Nanobody substitutions against a HigA family antidote protein

The target is an addiction module antidote protein of the HigA family, from Alphaproteobacteria, possibly a single domain of it: MARIVSRCPTHPGALLREDVIPATERSKAEIARLLGISRQHLYDILAERKPVSPEVGVRLGKLFGNGPGLWIRMQAAYDEW

The starting nanobody, numbered sequentially along its chain: EVQLQASGGGFVQPGGSLRLSCAASGSISSLILVGWFRQAPGKEREFVSAIIIRRPDESYYADSVKGRFTISRDNSKNTVYLQMNSLRAEDTATYYCAPGNGSRIGGGYDYWGQGTQVTVSS

The two are predicted to dock like this:
Amino acid sequence: MARIVSRCPTHPGALLREDVIPATERSKAEIARLLGISRQHLYDILAERKPVSPEVGVRLGKLFGNGPGLWIRMQAAYDEW
Amino acid sequence: EVQLQASGGGFVQPGGSLRLSCAASGSISSLILVGWFRQAPGKEREFVSAIIIRRPDESYYADSVKGRFTISRDNSKNTVYLQMNSLRAEDTATYYCAPGNGSRIGGGYDYWGQGTQVTVSS
């Protein structure tokens, strides 16, 4: 049974770009280092060109204190669109 | 710094309903998101649901609760709710709510109170 979605769900990269990372007042280079990914990989996620993988989702949840499930569910919802 | 406190737990029969409350010590509008988590004895803490405060009508659920639980907020009461319907024995756990405040990196989960116990048993 299919659900009707009235608008495109937010890519987790958009939440990071627009809300989460700016609130830290830290550079994207520092955030990439803390996540254990390259700056280019982070930029690709923020530009919504690459997904948040399960591994990156776990690291995001740990780093920002909101657990891995949020990031994984956001990406899954975006991917289903 | 906004503190969150979960309440509203109790004993309920399978198939029953319960509404949990997550009260904030400050404005919930200053948060990026609020999440619900649960932990049963002997199990790891798991994600239940989250609402994105800064993005309208966006909420997310673990697969195990989707369609049965609804997260919502009431800004006038500075509170986030978790409406739990069609409860099952496997929903038995201590439930916690937590902020997603990006200003505190590397701290992991801050202590957010004792949580509230939900027990589903016939």
């Amino acid at each position: 049974m299919a659900r009707i979605v009235s608008r495109c769900p937010t890519h987790p990269g958009a939440l990071l770009r627009e809300d989460v990372i700016p609130a830290t007042e830290r550079s994207k280079a520092e955030i990439a280092r803390l996540l254990g990914i390259s700056r280019q990989h982070l930029y690709d996620i923020l530009a919504e060109r690459k997904p948040v993988s399960p591994e990156v989702g776990v690291r995001l949840g740990k780093l920002f204190g909101n657990g891995p499930g949020l990031w994984i569910r956001m990406q899954a919802a975006y991917d289903e669109w | 710094e906004v503190q969150l406190q979960a309440s509203g737990g109790g004993f309920v029969q399978p198939g029953g309903s319960l509404r949990l409350s997550c009260a904030a010590s400050g404005s919930i509008s200053s948060l990026i998101l609020v999440g619900w988590f649960r932990q049963a004895p002997g199990k790891e803490r798991e994600f239940v649901s989250a609402i994105i405060i800064r993005r309208p009508d966006e909420s997310y659920y673990a697969d195990s609760v989707k369609g049965r639980f609804t997260i919502s907020r009431d800004n006038s009461k500075n509170t986030v709710y978790l409406q739990m319907n069609s409860l099952r024995a496997e929903d038995t756990a201590t439930y916690y709510c937590a902020p997603g405040n990006g200003s505190r990196i590397g701290g992991g989960y801050d202590y957010w109170g004792q949580g509230t116990q939900v027990t589903v048993s016939s």

Every structure and outcome here is a computed prediction, not a laboratory measurement.

1. Q: Is G100→L, in CDR3, predicted to improve on the starting design's binding? A: Yes, greatly. Glycine only grazes the target's F64 and N66, whereas leucine packs against its F64 and W71. A nonpolar side chain probably fills space left empty beside these aromatic rings. This variant becomes the reference, the design to beat.

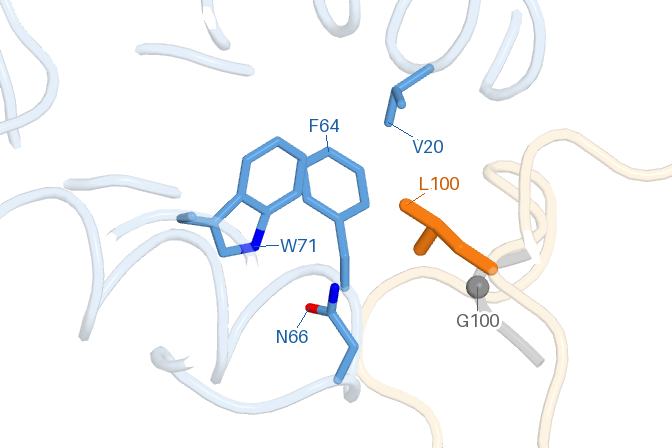
Close-up of G100→L with target residues V20, F64, N66 and W71, showing the old side chain in gray, the new one in orange and the target's residues in blue. Throughout, dashed lines are the polar contacts of just the one model drawn; the text counts only contacts that most of the models share.

2. Q: If the L100→A variant were made, would it be expected to lose grip? A: Yes, its predicted grip loosens. Alanine gives up the packing on the target's F64 and W71 and only brushes V20 and N66. The binder's I52, R55 and Y60 also lose contacts. A methyl group seems too small here, so leucine stays.

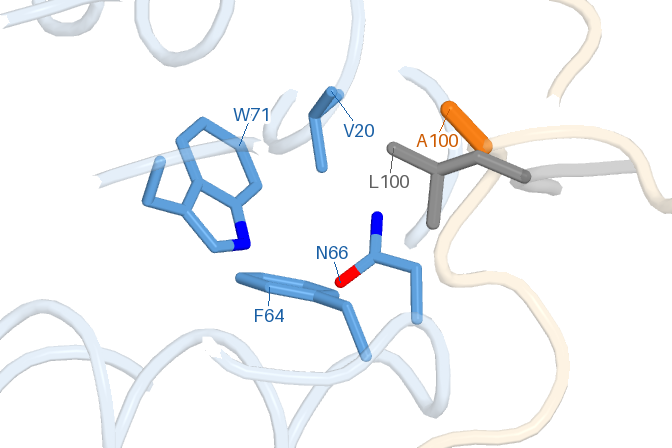
Close-up of L100→A with target residues V20, F64, N66 and W71.

3. Q: Would I52→F, in CDR2, count as affinity-maturing in the predictions? A: No, it erodes predicted affinity. Isoleucine rests on the target's L15, while phenylalanine lies against T10 and M74 instead. The binder's I32, R55 and Y60 each lose a packing contact, suggesting that the larger ring unsettles the fit around it. The reference keeps I52.

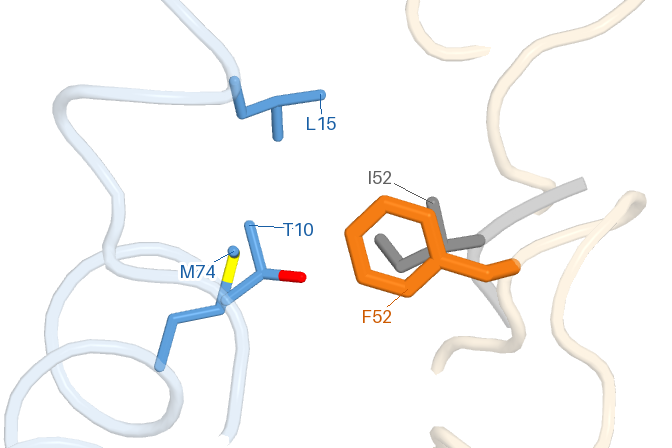
Close-up of I52→F with target residues T10, L15 and M74.

4. Q: True or false: compared with the reference, G106→S in CDR3 changes predicted binding very little. A: True. Both residues form a backbone-to-backbone hydrogen bond with the target's L63. That bond needs no side chain, which may explain the indifference. Glycine stays.

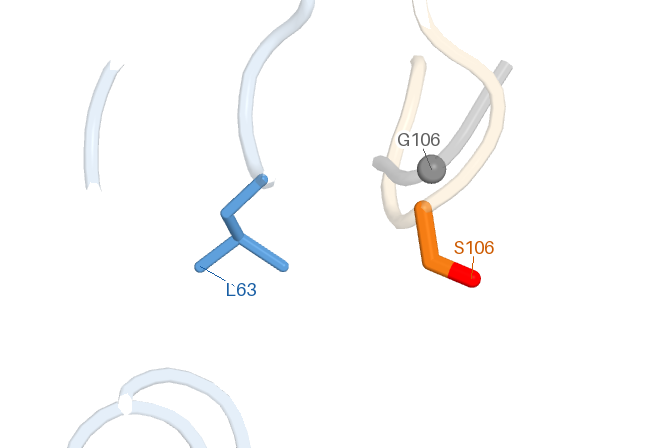
Close-up of G106→S with target residue L63.

5. Q: Does I32→P, in CDR1, weaken or strengthen the modelled grip? A: It weakens it sharply. Isoleucine spans the target's L15, D19 and V20, all in a helix, but proline reaches only D19. Packing by the binder's I52, R55 and Y60 suffers too. Proline probably covers too little of this largely nonpolar patch and may also constrain the loop. I32 stays.

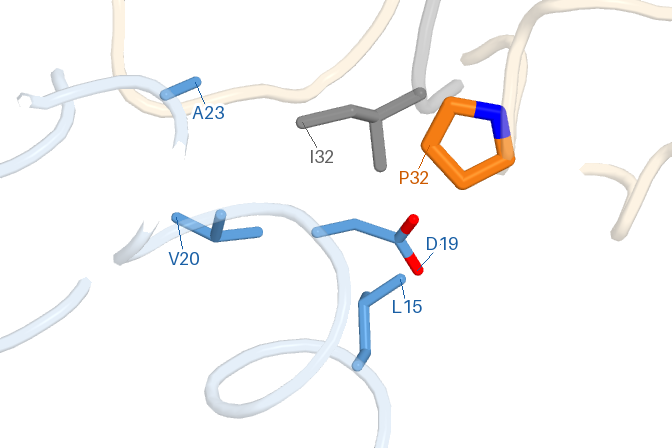
Close-up of I32→P with target residues L15, D19, V20 and A23.

6. Q: Does L33→G, in CDR1, improve computed binding? A: No, it makes it far worse. Leucine packs on the target's L70, and glycine makes no lasting contact. The binder's L100 picks up L70 but lets go of W71, so a neighbor apparently cannot make up for the missing side chain. The substitution is dropped.

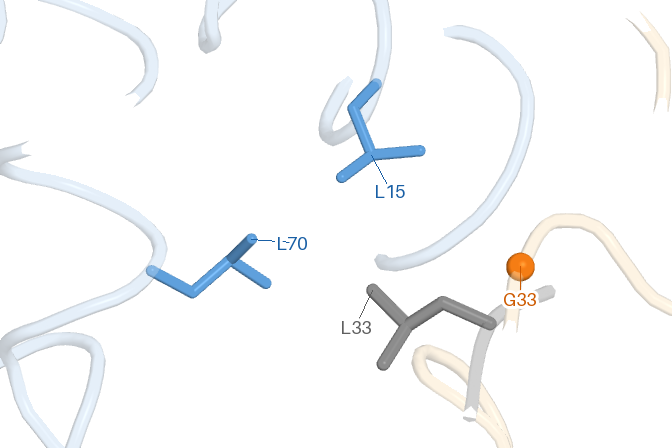
Close-up of L33→G with target residues L15 and L70.

7. Q: Would R54→K, in CDR2, be expected to loosen the grip? A: No, the predicted grip stays about the same. Arginine packs against the target's D19 and forms a salt bridge with it, while lysine hardly reaches it. This particular bridge therefore seems to contribute little. The reference is unchanged.

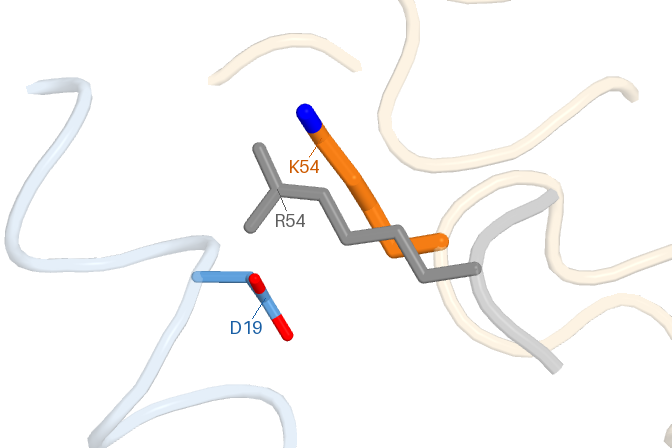
Close-up of R54→K with target residue D19.

8. Q: Is G102→F, in CDR3, an affinity-maturing substitution in the predictions? A: Yes, predicted affinity rises. Glycine skims the target's V20, A23 and T24, whereas phenylalanine packs on A23 and F64. The binder's N101 and R104 gain hydrogen bonds to the backbone of target F64 and K62, respectively, and binder A50 meets target L70. Burying the ring and adding these contacts apparently outweighs the loss of L100's packing on target W71 and of G106's backbone bond. This variant is the new reference.

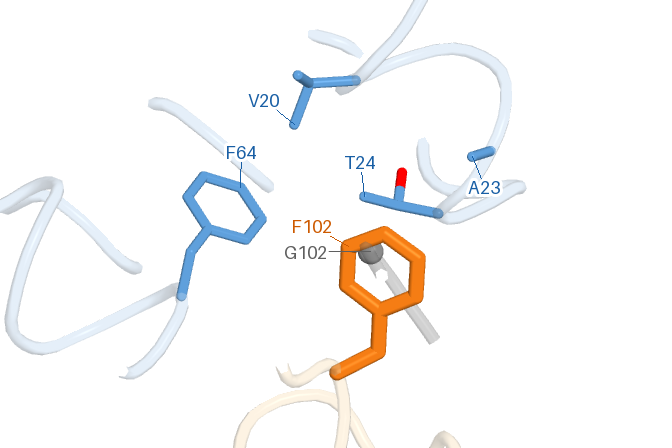
Close-up of G102→F with target residues V20, A23, T24 and F64, the old binder laid onto the new pose.

9. Q: True or false: I32→N, in CDR1, makes little difference to modelled binding. A: False; it deteriorates badly. Asparagine keeps none of isoleucine's contacts with the target's L15, D19 and V20. The binder shifts position, and its L33 and A50 come off target L70. A polar amide is likely a poor partner for the leucine and valine of this patch. Isoleucine is retained.

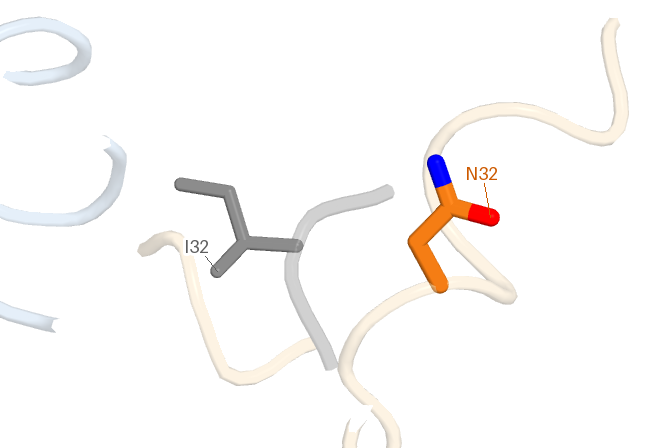
Close-up of I32→N, with the old binder laid onto the new pose.

10. Q: Now that the reference carries F102, does R54→K weaken or strengthen the predicted grip? A: Neither, it is essentially unchanged. Arginine's salt bridge with the target's D19 gives way to simple packing by lysine on the same residue. Either long, basic side chain appears acceptable at this CDR2 position, and arginine stays.

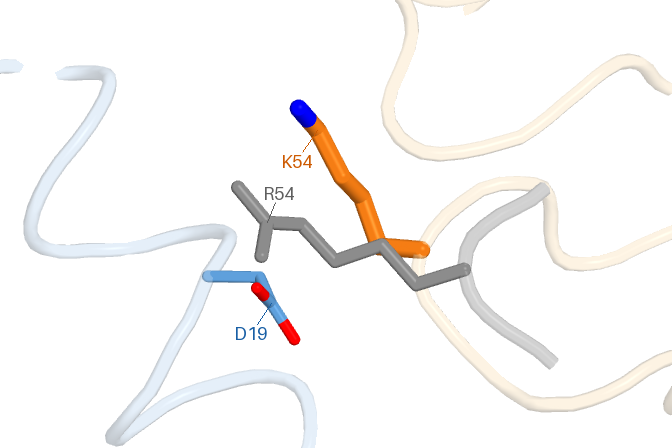
Close-up of R54→K with target residue D19.

11. Q: Is D57→E, in CDR2, predicted to improve binding? A: No, it is predicted to make binding much worse. Aspartate forms a salt bridge with the target's R7, but glutamate finds no stable partner. The charge is the same, so the extra methylene may misplace the carboxylate, though one lost contact does not fully explain so large a drop. D57 stays.

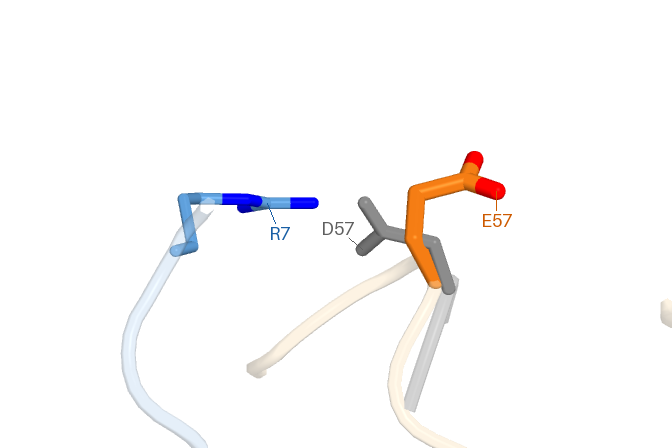
Close-up of D57→E with target residue R7.

12. Q: If the A50→H variant were made, in CDR2, would its modelled grip slip? A: Yes, severely. Histidine keeps alanine's packing on the target's L70 and adds a hydrogen bond to R73, but the binder settles in a different position. Its I32 leaves target L15, and its framework residues F37 and F47 leave target N66 and G69, respectively. The ring is probably too bulky for this spot, and the contacts gained do not compensate. Alanine is kept.

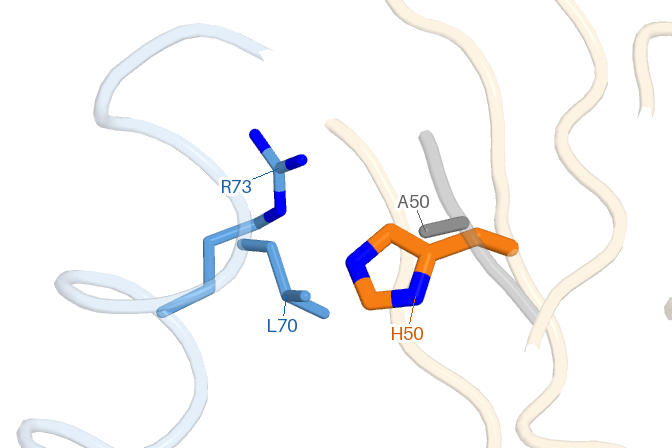
Close-up of A50→H with target residues L70 and R73.

13. Q: Would E58→L, in CDR2, be expected to mature affinity? A: No, predicted affinity falls steeply. Glutamate hydrogen-bonds to T10 in a target loop, which leucine's side chain cannot do, and leucine scarcely meets that residue. The binder's R55 also loses its packing on T10 and its salt bridge with target E18. E58 seems to anchor a small polar network, and it remains.

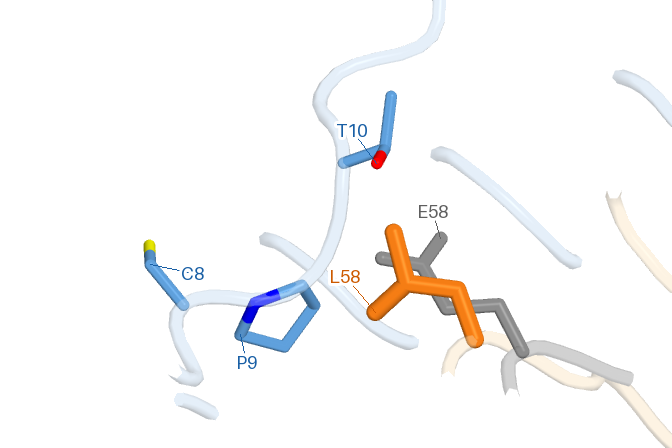
Close-up of E58→L with target residues C8, P9 and T10.

14. Q: True or false: P56→N, in CDR2, leaves computed binding much as it is. A: False; it improves. Neither residue is in sustained contact with the target. Next door, however, the binder's R55 gains a hydrogen bond to the backbone of target A14 and a salt bridge with target D19. Replacing the rigid proline may let the loop place that arginine better. This variant takes over as the reference.

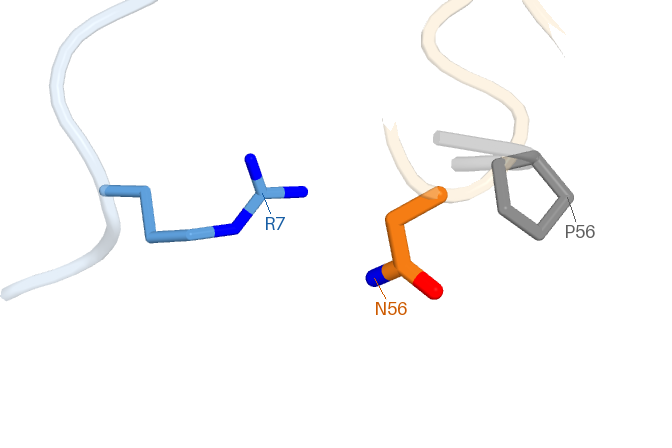
Close-up of P56→N with target residue R7.

15. Q: Does I32→L, in CDR1, weaken or strengthen the expected grip? A: It weakens it. Leucine holds on to the target's L15 and D19 but misses V20. The binder's F102 picks up target V20 and W71, yet its L33, A50 and I52 all lose target L70. Leucine costs less than proline or asparagine did against their references, which suggests that both nonpolar bulk and isoleucine's shape matter. I32 stays.

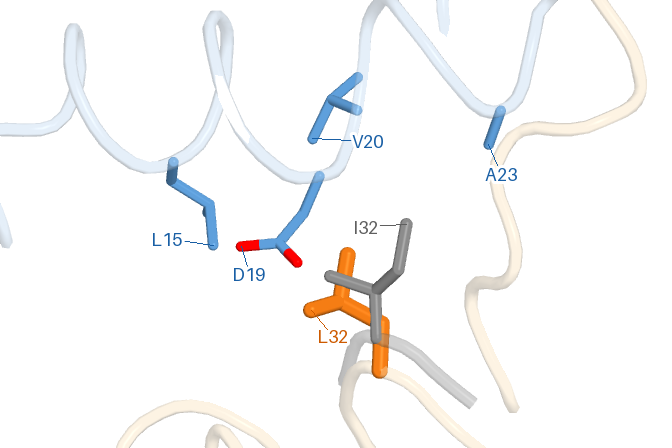
Close-up of I32→L with target residues L15, D19, V20 and A23.

16. Q: Does L100→K, in CDR3, improve predicted binding? A: No, it makes it worse. In the current reference, leucine packs on the target's V20 and N66. Lysine trades this for a hydrogen bond to the backbone of target F64, while the binder's N101 loses its own bond to that residue. A charged group likely suits this mostly nonpolar site less well, so leucine is kept.

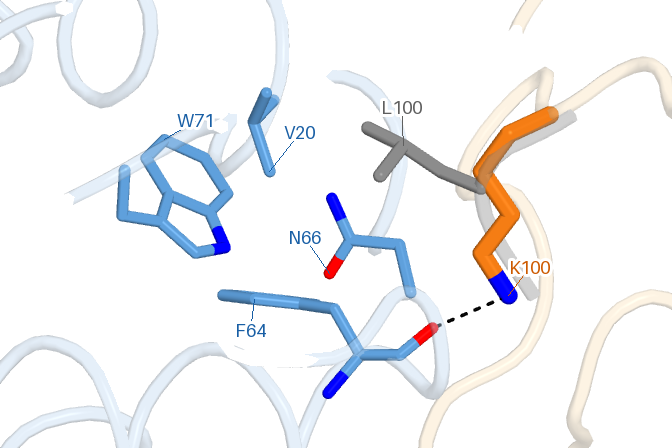
Close-up of L100→K with target residues V20, F64, N66 and W71.

The best design overall is variant 14, which carries P56→N + G100→L + G102→F. It is predicted to bind far better than the starting nanobody, with a confidently modelled interface.

Its sequence: EVQLQASGGGFVQPGGSLRLSCAASGSISSLILVGWFRQAPGKEREFVSAIIIRRNDESYYADSVKGRFTISRDNSKNTVYLQMNSLRAEDTATYYCAPLNFSRIGGGYDYWGQGTQVTVSS

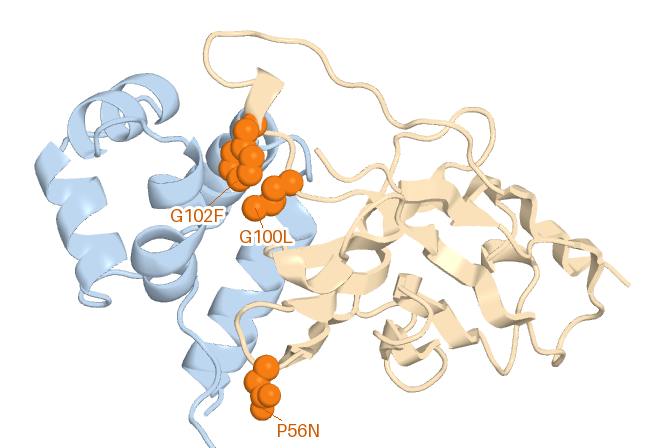
The whole final complex, with the target in pale blue, the binder in pale orange and the side chains that differ from the start as orange spheres.

The predictions favor a binder that covers the target's nonpolar surface with closely fitting side chains. In CDR3, that means leucine at 100 against target V20 and N66, and phenylalanine at 102 against target A23, T24 and F64. In CDR1, it means isoleucine at 32 across target L15, D19 and V20, and leucine at 33 on target L70. In CDR2, a small alanine at 50 and isoleucine at 52 also meet target L70. The binder's I105, F37, F47 and Y60 add further packing, though no variant tests them.

For the polar part of the interface, the predictions favor glutamate at binder position 58, bonded to target T10, and aspartate over glutamate at 57. They prefer asparagine to proline at 56, with the neighboring R55 pairing with target E18 and D19. Lysine at 54 and serine at 106 are tolerated without a clear gain.

The predictions disfavor shrinking the binder's side chains at 33 or 100, placing a bulky ring at 50 or 52, and putting a polar group at 32, a charge at 100 or a nonpolar residue at 58. Even close substitutions, I32→L and D57→E, lower predicted binding, so shape and length appear to matter alongside chemistry.